User: Which surface does this nanobody cover on its target, a RidA family protein from Actinomycetes?

Target: MAIERIDTDPSRAGELPYAPVVKIDAPATMYFLGGATALPLYHNHPHVPEECVLPDDIVEQTHRVMRNIQQVLDHLGLTWRNVVKTTEYITDIRDADLMHATMDEYYQGWTPAATMVAVNNLSAPGARFELDAVAMGPQT

Starting nanobody: EVQLVESGGGLVQAGGSLRLFCAASGFTVGDFLTAWLRQAPGKRREWVALITRKGNTYYADSVKDRFTISRDNAKNTVSLQMNSLKPEDTAIYFCARFSVEEDILWGQGTQVTVSS

The predicted pose of the binder on its target:
Amino acid sequence: MAIERIDTDPSRAGELPYAPVVKIDAPATMYFLGGATALPLYHNHPHVPEECVLPDDIVEQTHRVMRNIQQVLDHLGLTWRNVVKTTEYITDIRDADLMHATMDEYYQGWTPAATMVAVNNLSAPGARFELDAVAMGPQT
Amino acid sequence: EVQLVESGGGLVQAGGSLRLFCAASGFTVGDFLTAWLRQAPGKRREWVALITRKGNTYYADSVKDRFTISRDNAKNTVSLQMNSLKPEDTAIYFCARFSVEEDILWGQGTQVTVSS
């Protein structure tokens, strides 16, 4: 299995917080990760108010989202380089640069192919960021 | 022991300047993203400035062009130069270390008070 970022202009790759293309050479196992907010990975449903208290700060929320996905990746024996596609949902587009700077501390030079959209609300009150991810690992 | 200790807060007149320091011990500050946040009475804590491990800097719109975050690896500190201070900048200022592998490490905070 080989996972490769492809840029149409490699000299400008550092300008993008996402990959224009991610190529996977099979065989591989595909994982579709559930969306993550800054809430703990596991919490009660229907929602219990004391479990749904979120920080107002986008940097802390992004950190918690990435930590939640890190737990999933660790469980699968995968790393962030195995994350090939994401959809980034935010509630305030002005947070985009801070969100990406925070995410970059986890990616450490890797960037999946990504789409970012701003939405009115997310899956929990006060959530400012939610990440949907697809990962690819060795064929099992 | 791993810790962050803030210093440099105080009382200052509007239009004045202060420099805050965040001293790290038990780890190398340049290996992590470090942020300054602040909390005014009765308000939520908000981010102010951050510096990534690669040295890229980012600022909240409310402080952009007035505040400068910097890192001194030799002294193992991160600092926040605050110029053209306004009464609205009055808050407890915290530094924090963000880590992929560990929980966020918070300093104890330092009070900044800007009088009109």

Expert: The site is mostly helical, spanning target residues 58–67 and 94–106, with nearby loop residues. It mixes charged side chains with hydrophobic ones. Every structure and binding outcome here is computed, not measured. Nanobody residues are numbered sequentially along the chain.

User: What does F98V do in the first round?

Expert: Binder Phe98 is in CDR3, and its contacts are unknown because the starting design has no reliable docking position. With valine, predicted binding is reduced. The placement remains uncertain, so contacts cannot explain why, and the starting design remains the current lead.

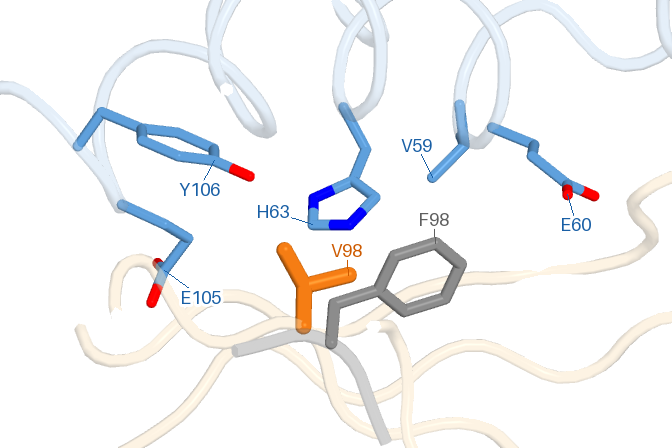
F98V beside target Val59, Glu60, His63, Glu105 and Tyr106, with the old side chain gray, the new one orange and target residues blue. The close-ups each come from a single predicted structure, whose polar contacts are dashed; the discussion ignores those that don't recur across predictions.

User: And S99P, next door?

Expert: Binder Ser99 likewise has no assignable partners. This variant is expected to be a weaker binder and is dropped. Proline restricts the backbone, but without a trustworthy complex that explanation is a guess.

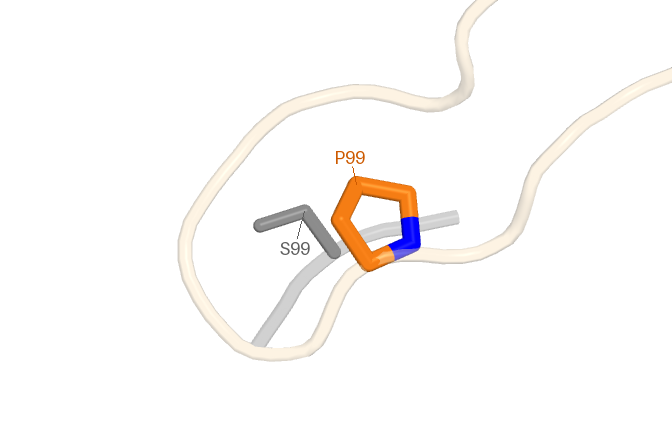
S99P, with no target residue near enough to draw.

User: What about L50F together with F98V?

Expert: Neither Leu50, in the binder's CDR2, nor Phe98 has known contacts. The pair is predicted to bind better and becomes the current lead. A defined complex emerges, with Phe50 against target Asp97, Leu98 and Ala101, and Val98 against target Glu105. Since F98V alone does not help, Phe50 seems to make the difference, perhaps by covering a hydrophobic patch more fully. Whether it needs Val98 is untested.

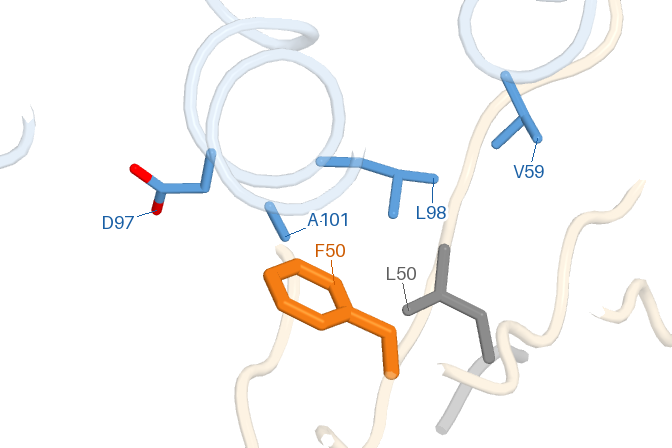
L50F with target Val59, Asp97, Leu98 and Ala101.

User: How does Y59N fare?

Expert: Binder Tyr59, in CDR2, makes no lasting contact with the target. The mutant is more likely to bind, by the model, and is carried forward. Asn59 makes no lasting contact either. Elsewhere, the backbone of binder Glu102 gains a hydrogen bond to target Arg67, while binder Ile104 leaves target Val59. Any benefit is probably indirect.

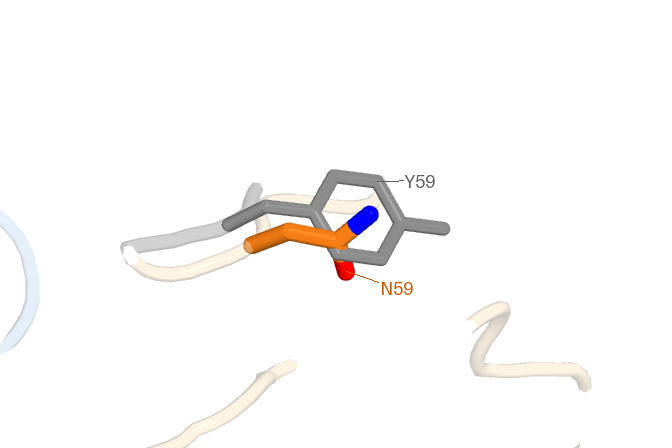
Y59N, with no target residue within drawing range.

User: What happens with L33F?

Expert: Leu33, in the binder's CDR1, rests against target Ala101 and Glu105. Predicted binding is sharply reduced, so leucine stays. The nanobody no longer docks convincingly, possibly because the ring is too bulky to fit against this helix.

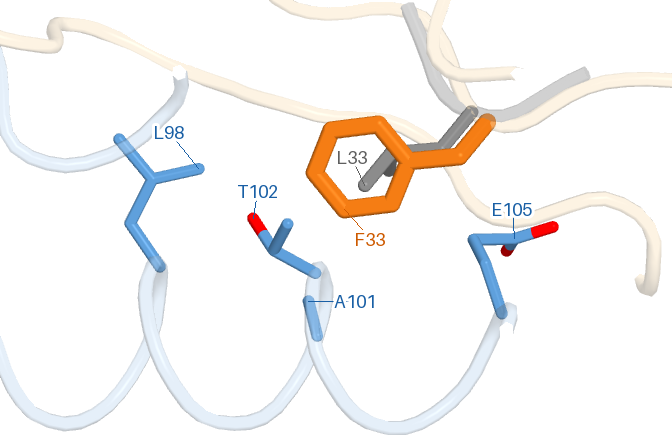
L33F with target Leu98, Ala101, Thr102 and Glu105.

User: And L33M combined with F50L?

Expert: These replace the same leucine and the binder ring lying on target Asp97, Leu98 and Ala101. The combination is expected to be a much weaker binder and is discarded. No reliable complex remains. Both mutations alter packing on one helix, and their effects cannot be separated.

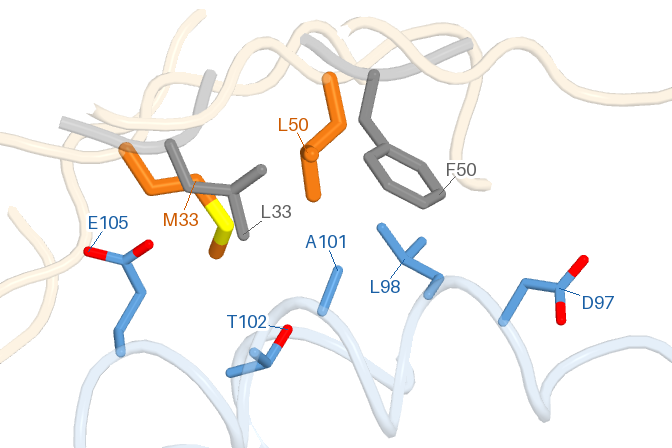
L33M and F50L with target Asp97, Leu98, Ala101, Thr102 and Glu105.

User: What does Y58R do?

Expert: Binder Tyr58, in CDR2, has no consistent target partner. With arginine the design is predicted to bind far better, making it the current lead. Arg58 lies against target Asp97 and forms a salt bridge with it. The long, positive side chain probably adds a charge pairing that tyrosine cannot offer, right beside the patch under Phe50.

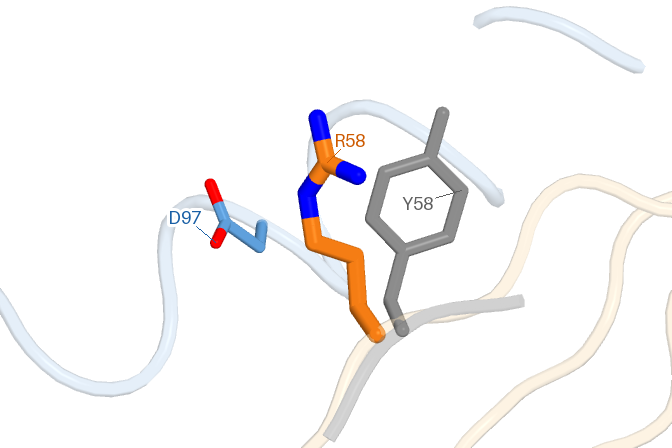
Y58R with target Asp97.

User: How about V98S?

Expert: Binder Val98 leans on target Glu105. Serine makes the design less likely to bind, by the model, so valine is kept. Ser98 hydrogen-bonds to target His63, and binder Arg44, Ser99 and Ile104 gain contacts. However, binder Leu33 loses target Glu105, and binder Leu37 loses target Asp57 and Val59. The new interactions apparently do not repay the lost packing.

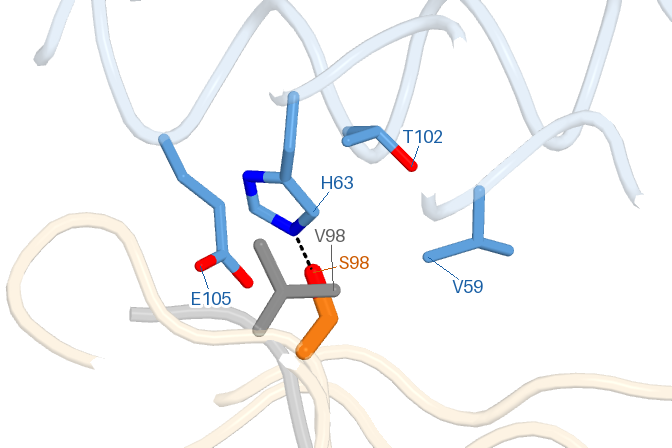
V98S with target Val59, His63, Thr102 and Glu105.

User: What comes of L33T?

Expert: In the current lead, binder Leu33 touches target Ala101, Thr102 and Glu105. The threonine variant is predicted to bind much worse and is set aside. Its docking is uncertain, and a shorter, more polar side chain may leave that surface poorly covered.

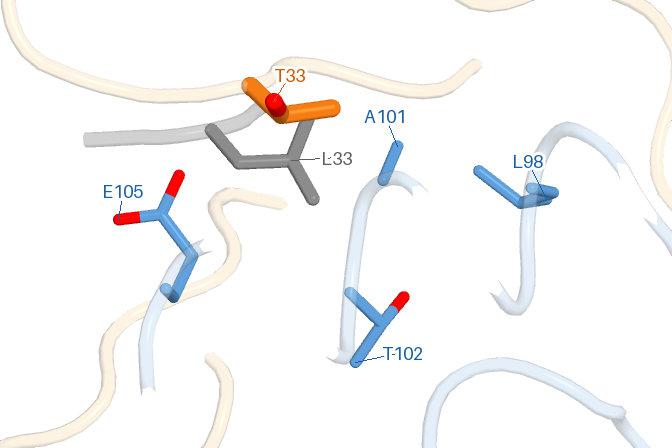
L33T with target Leu98, Ala101, Thr102 and Glu105.

User: And L33V?

Expert: It replaces the same leucine, with the same partners. Predicted binding is again greatly reduced, and Leu33 remains. There is no dependable complex. Valine is nonpolar, so hydrophobicity alone seems insufficient. With phenylalanine and threonine also disfavored, leucine's particular reach and shape probably matter.

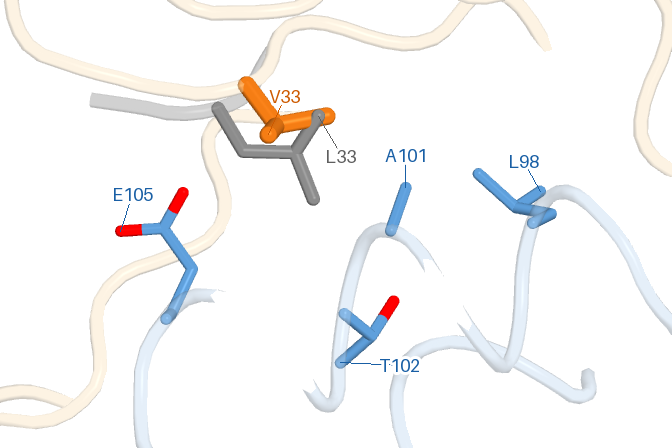
L33V with target Leu98, Ala101, Thr102 and Glu105.

User: What about E102T in the binder's CDR3?

Expert: Binder Glu102 hydrogen-bonds through its backbone to target His63 and Arg67. Predicted binding is essentially unchanged, and the current lead stands. Threonine keeps the His63 bond but not the one to Arg67. Backbone bonding needs no specific side chain, which may explain the tolerance.

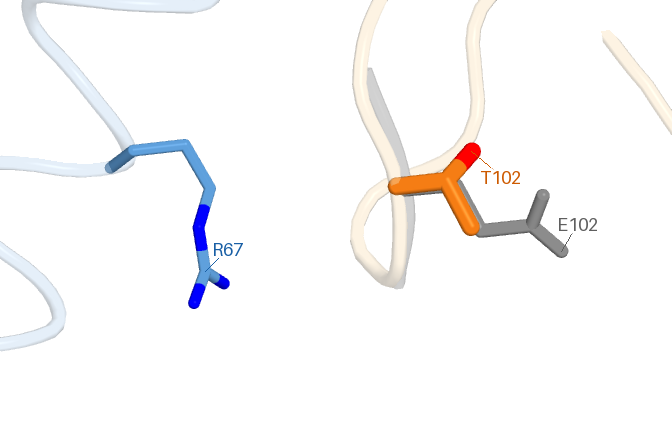
E102T with target Arg67.

User: How do R53N and R58F fare together?

Expert: In the binder's CDR2, Arg53 forms a salt bridge with target Glu105, and Arg58 with target Asp97. The double mutant is far less likely to bind, by the model, so both arginines stay. It has no credible placement. Removing positive charge opposite these acids is a plausible cause, though this round cannot divide the loss between the mutations.

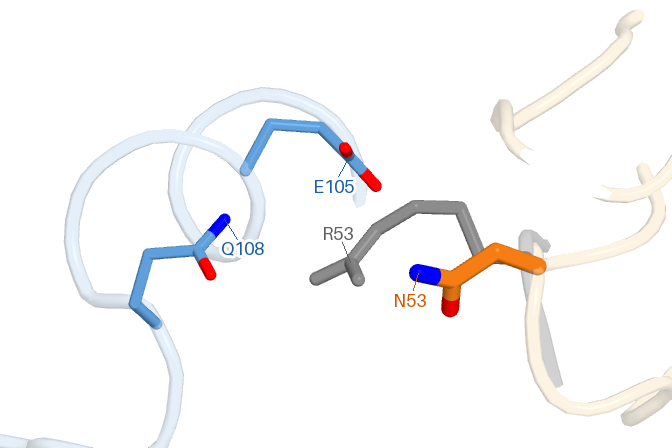
R53N with target Glu105 and Gln108.

User: What does S99G do?

Expert: Binder Ser99 only grazes target His63 and Tyr106. The glycine version is expected to be a weaker binder and is not kept. It grazes the same residues, and binder Arg44 gains a salt bridge to target Asp56. These contacts do not explain the decline, though glycine may loosen CDR3.

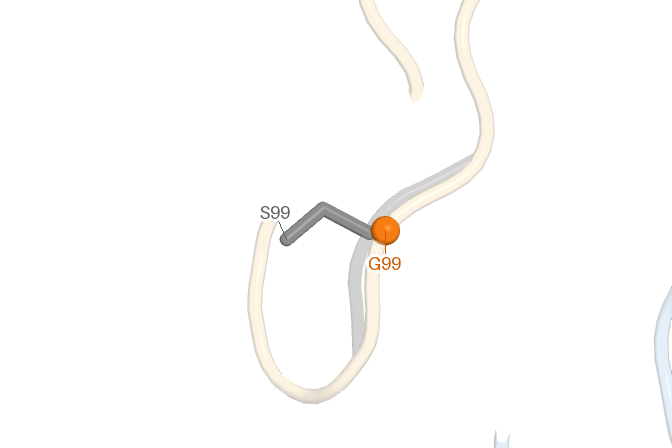
S99G, with no target residue close enough to show.

User: And I104N?

Expert: Ile104, in the binder's CDR3, sits against target Glu60 and His63. Predicted binding is reduced by a wide margin, so isoleucine is retained. The complex becomes uncertain. Even polar target residues offer carbon surfaces for packing, which isoleucine probably covers better than asparagine.

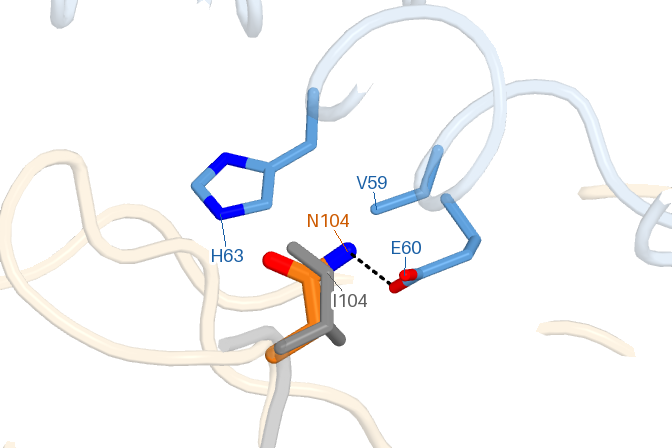
I104N with target Val59, Glu60 and His63.

User: What happens with F50P?

Expert: Binder Phe50 covers target Asp97, Leu98 and Ala101. With proline, the design is expected to be a far weaker binder, and the mutation is dropped. No convincing docking survives. Proline lacks the broad aromatic face and may also distort the binder's strand.

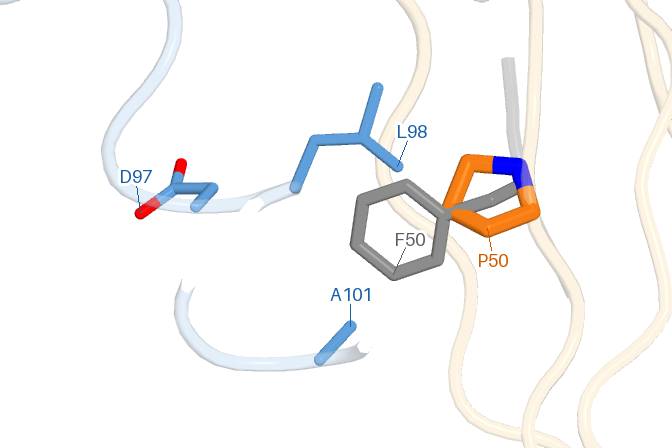
F50P with target Asp97, Leu98 and Ala101.

User: And S99A?

Expert: This replaces the binder serine that skims target His63 and Tyr106. The variant is predicted to bind about as well, and the current lead is unchanged. Ala99 brushes only His63. Binder Asp103 gains a salt bridge to target Arg67, while binder Arg45 loses a backbone hydrogen bond to target Asp56. The hydroxyl seems dispensable, so the earlier glycine and proline results may reflect backbone behavior.

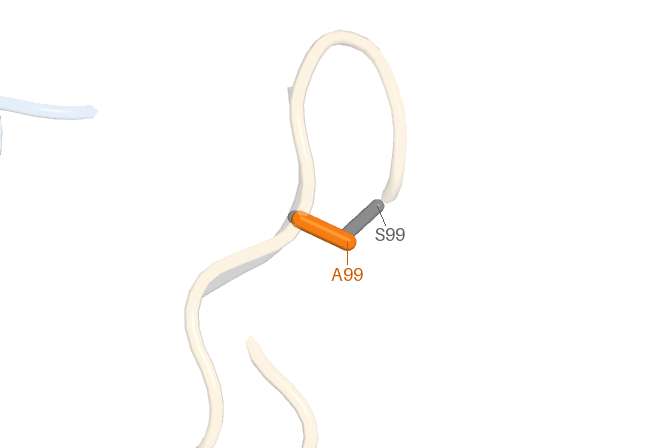
S99A, with no target residue near enough to appear.

User: Which design is best overall, and what does this target want?

Expert: The best carries L50F, Y58R, Y59N and F98V: EVQLVESGGGLVQAGGSLRLFCAASGFTVGDFLTAWLRQAPGKRREWVAFITRKGNTRNADSVKDRFTISRDNAKNTVSLQMNSLKPEDTAIYFCARVSVEEDILWGQGTQVTVSS

It is predicted to bind far better than the start, though its interface is modelled with only moderate confidence.

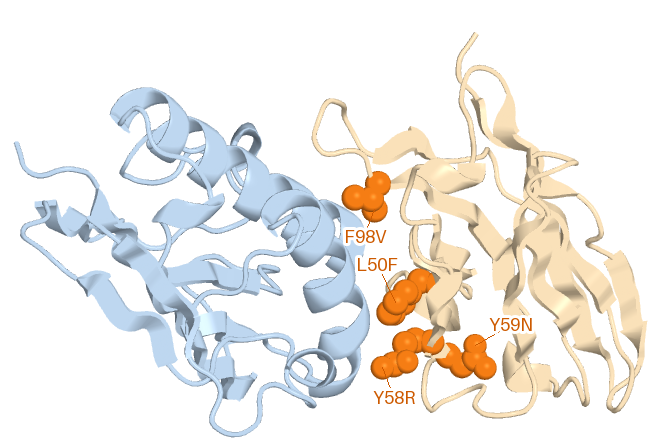
The whole final complex, with the target pale blue, the binder pale orange and side chains that differ from the start as orange spheres.

The predictions favor close packing along the target helix from Asp97 to Glu105, using an aromatic ring at binder position 50, leucine at 33 and valine over serine at 98. They also favor positive charge opposite that helix's acids: Arg58 for Asp97 and, less directly tested, Arg53 for Glu105.

On the other helix, hydrophobic binder Ile104 suits target Glu60 and His63. Binder framework residues Leu37, Gln39, Arg45, Trp47 and Trp106 extend the interface but are untested. Away from direct contact, asparagine is preferred to tyrosine at binder position 59.

The binder tolerates alanine at 99 and threonine at 102. The predictions argue against bulkier or shorter side chains at 33, asparagine at 104, proline at 50, glycine or proline at 99, and removing the arginines at 53 and 58 together.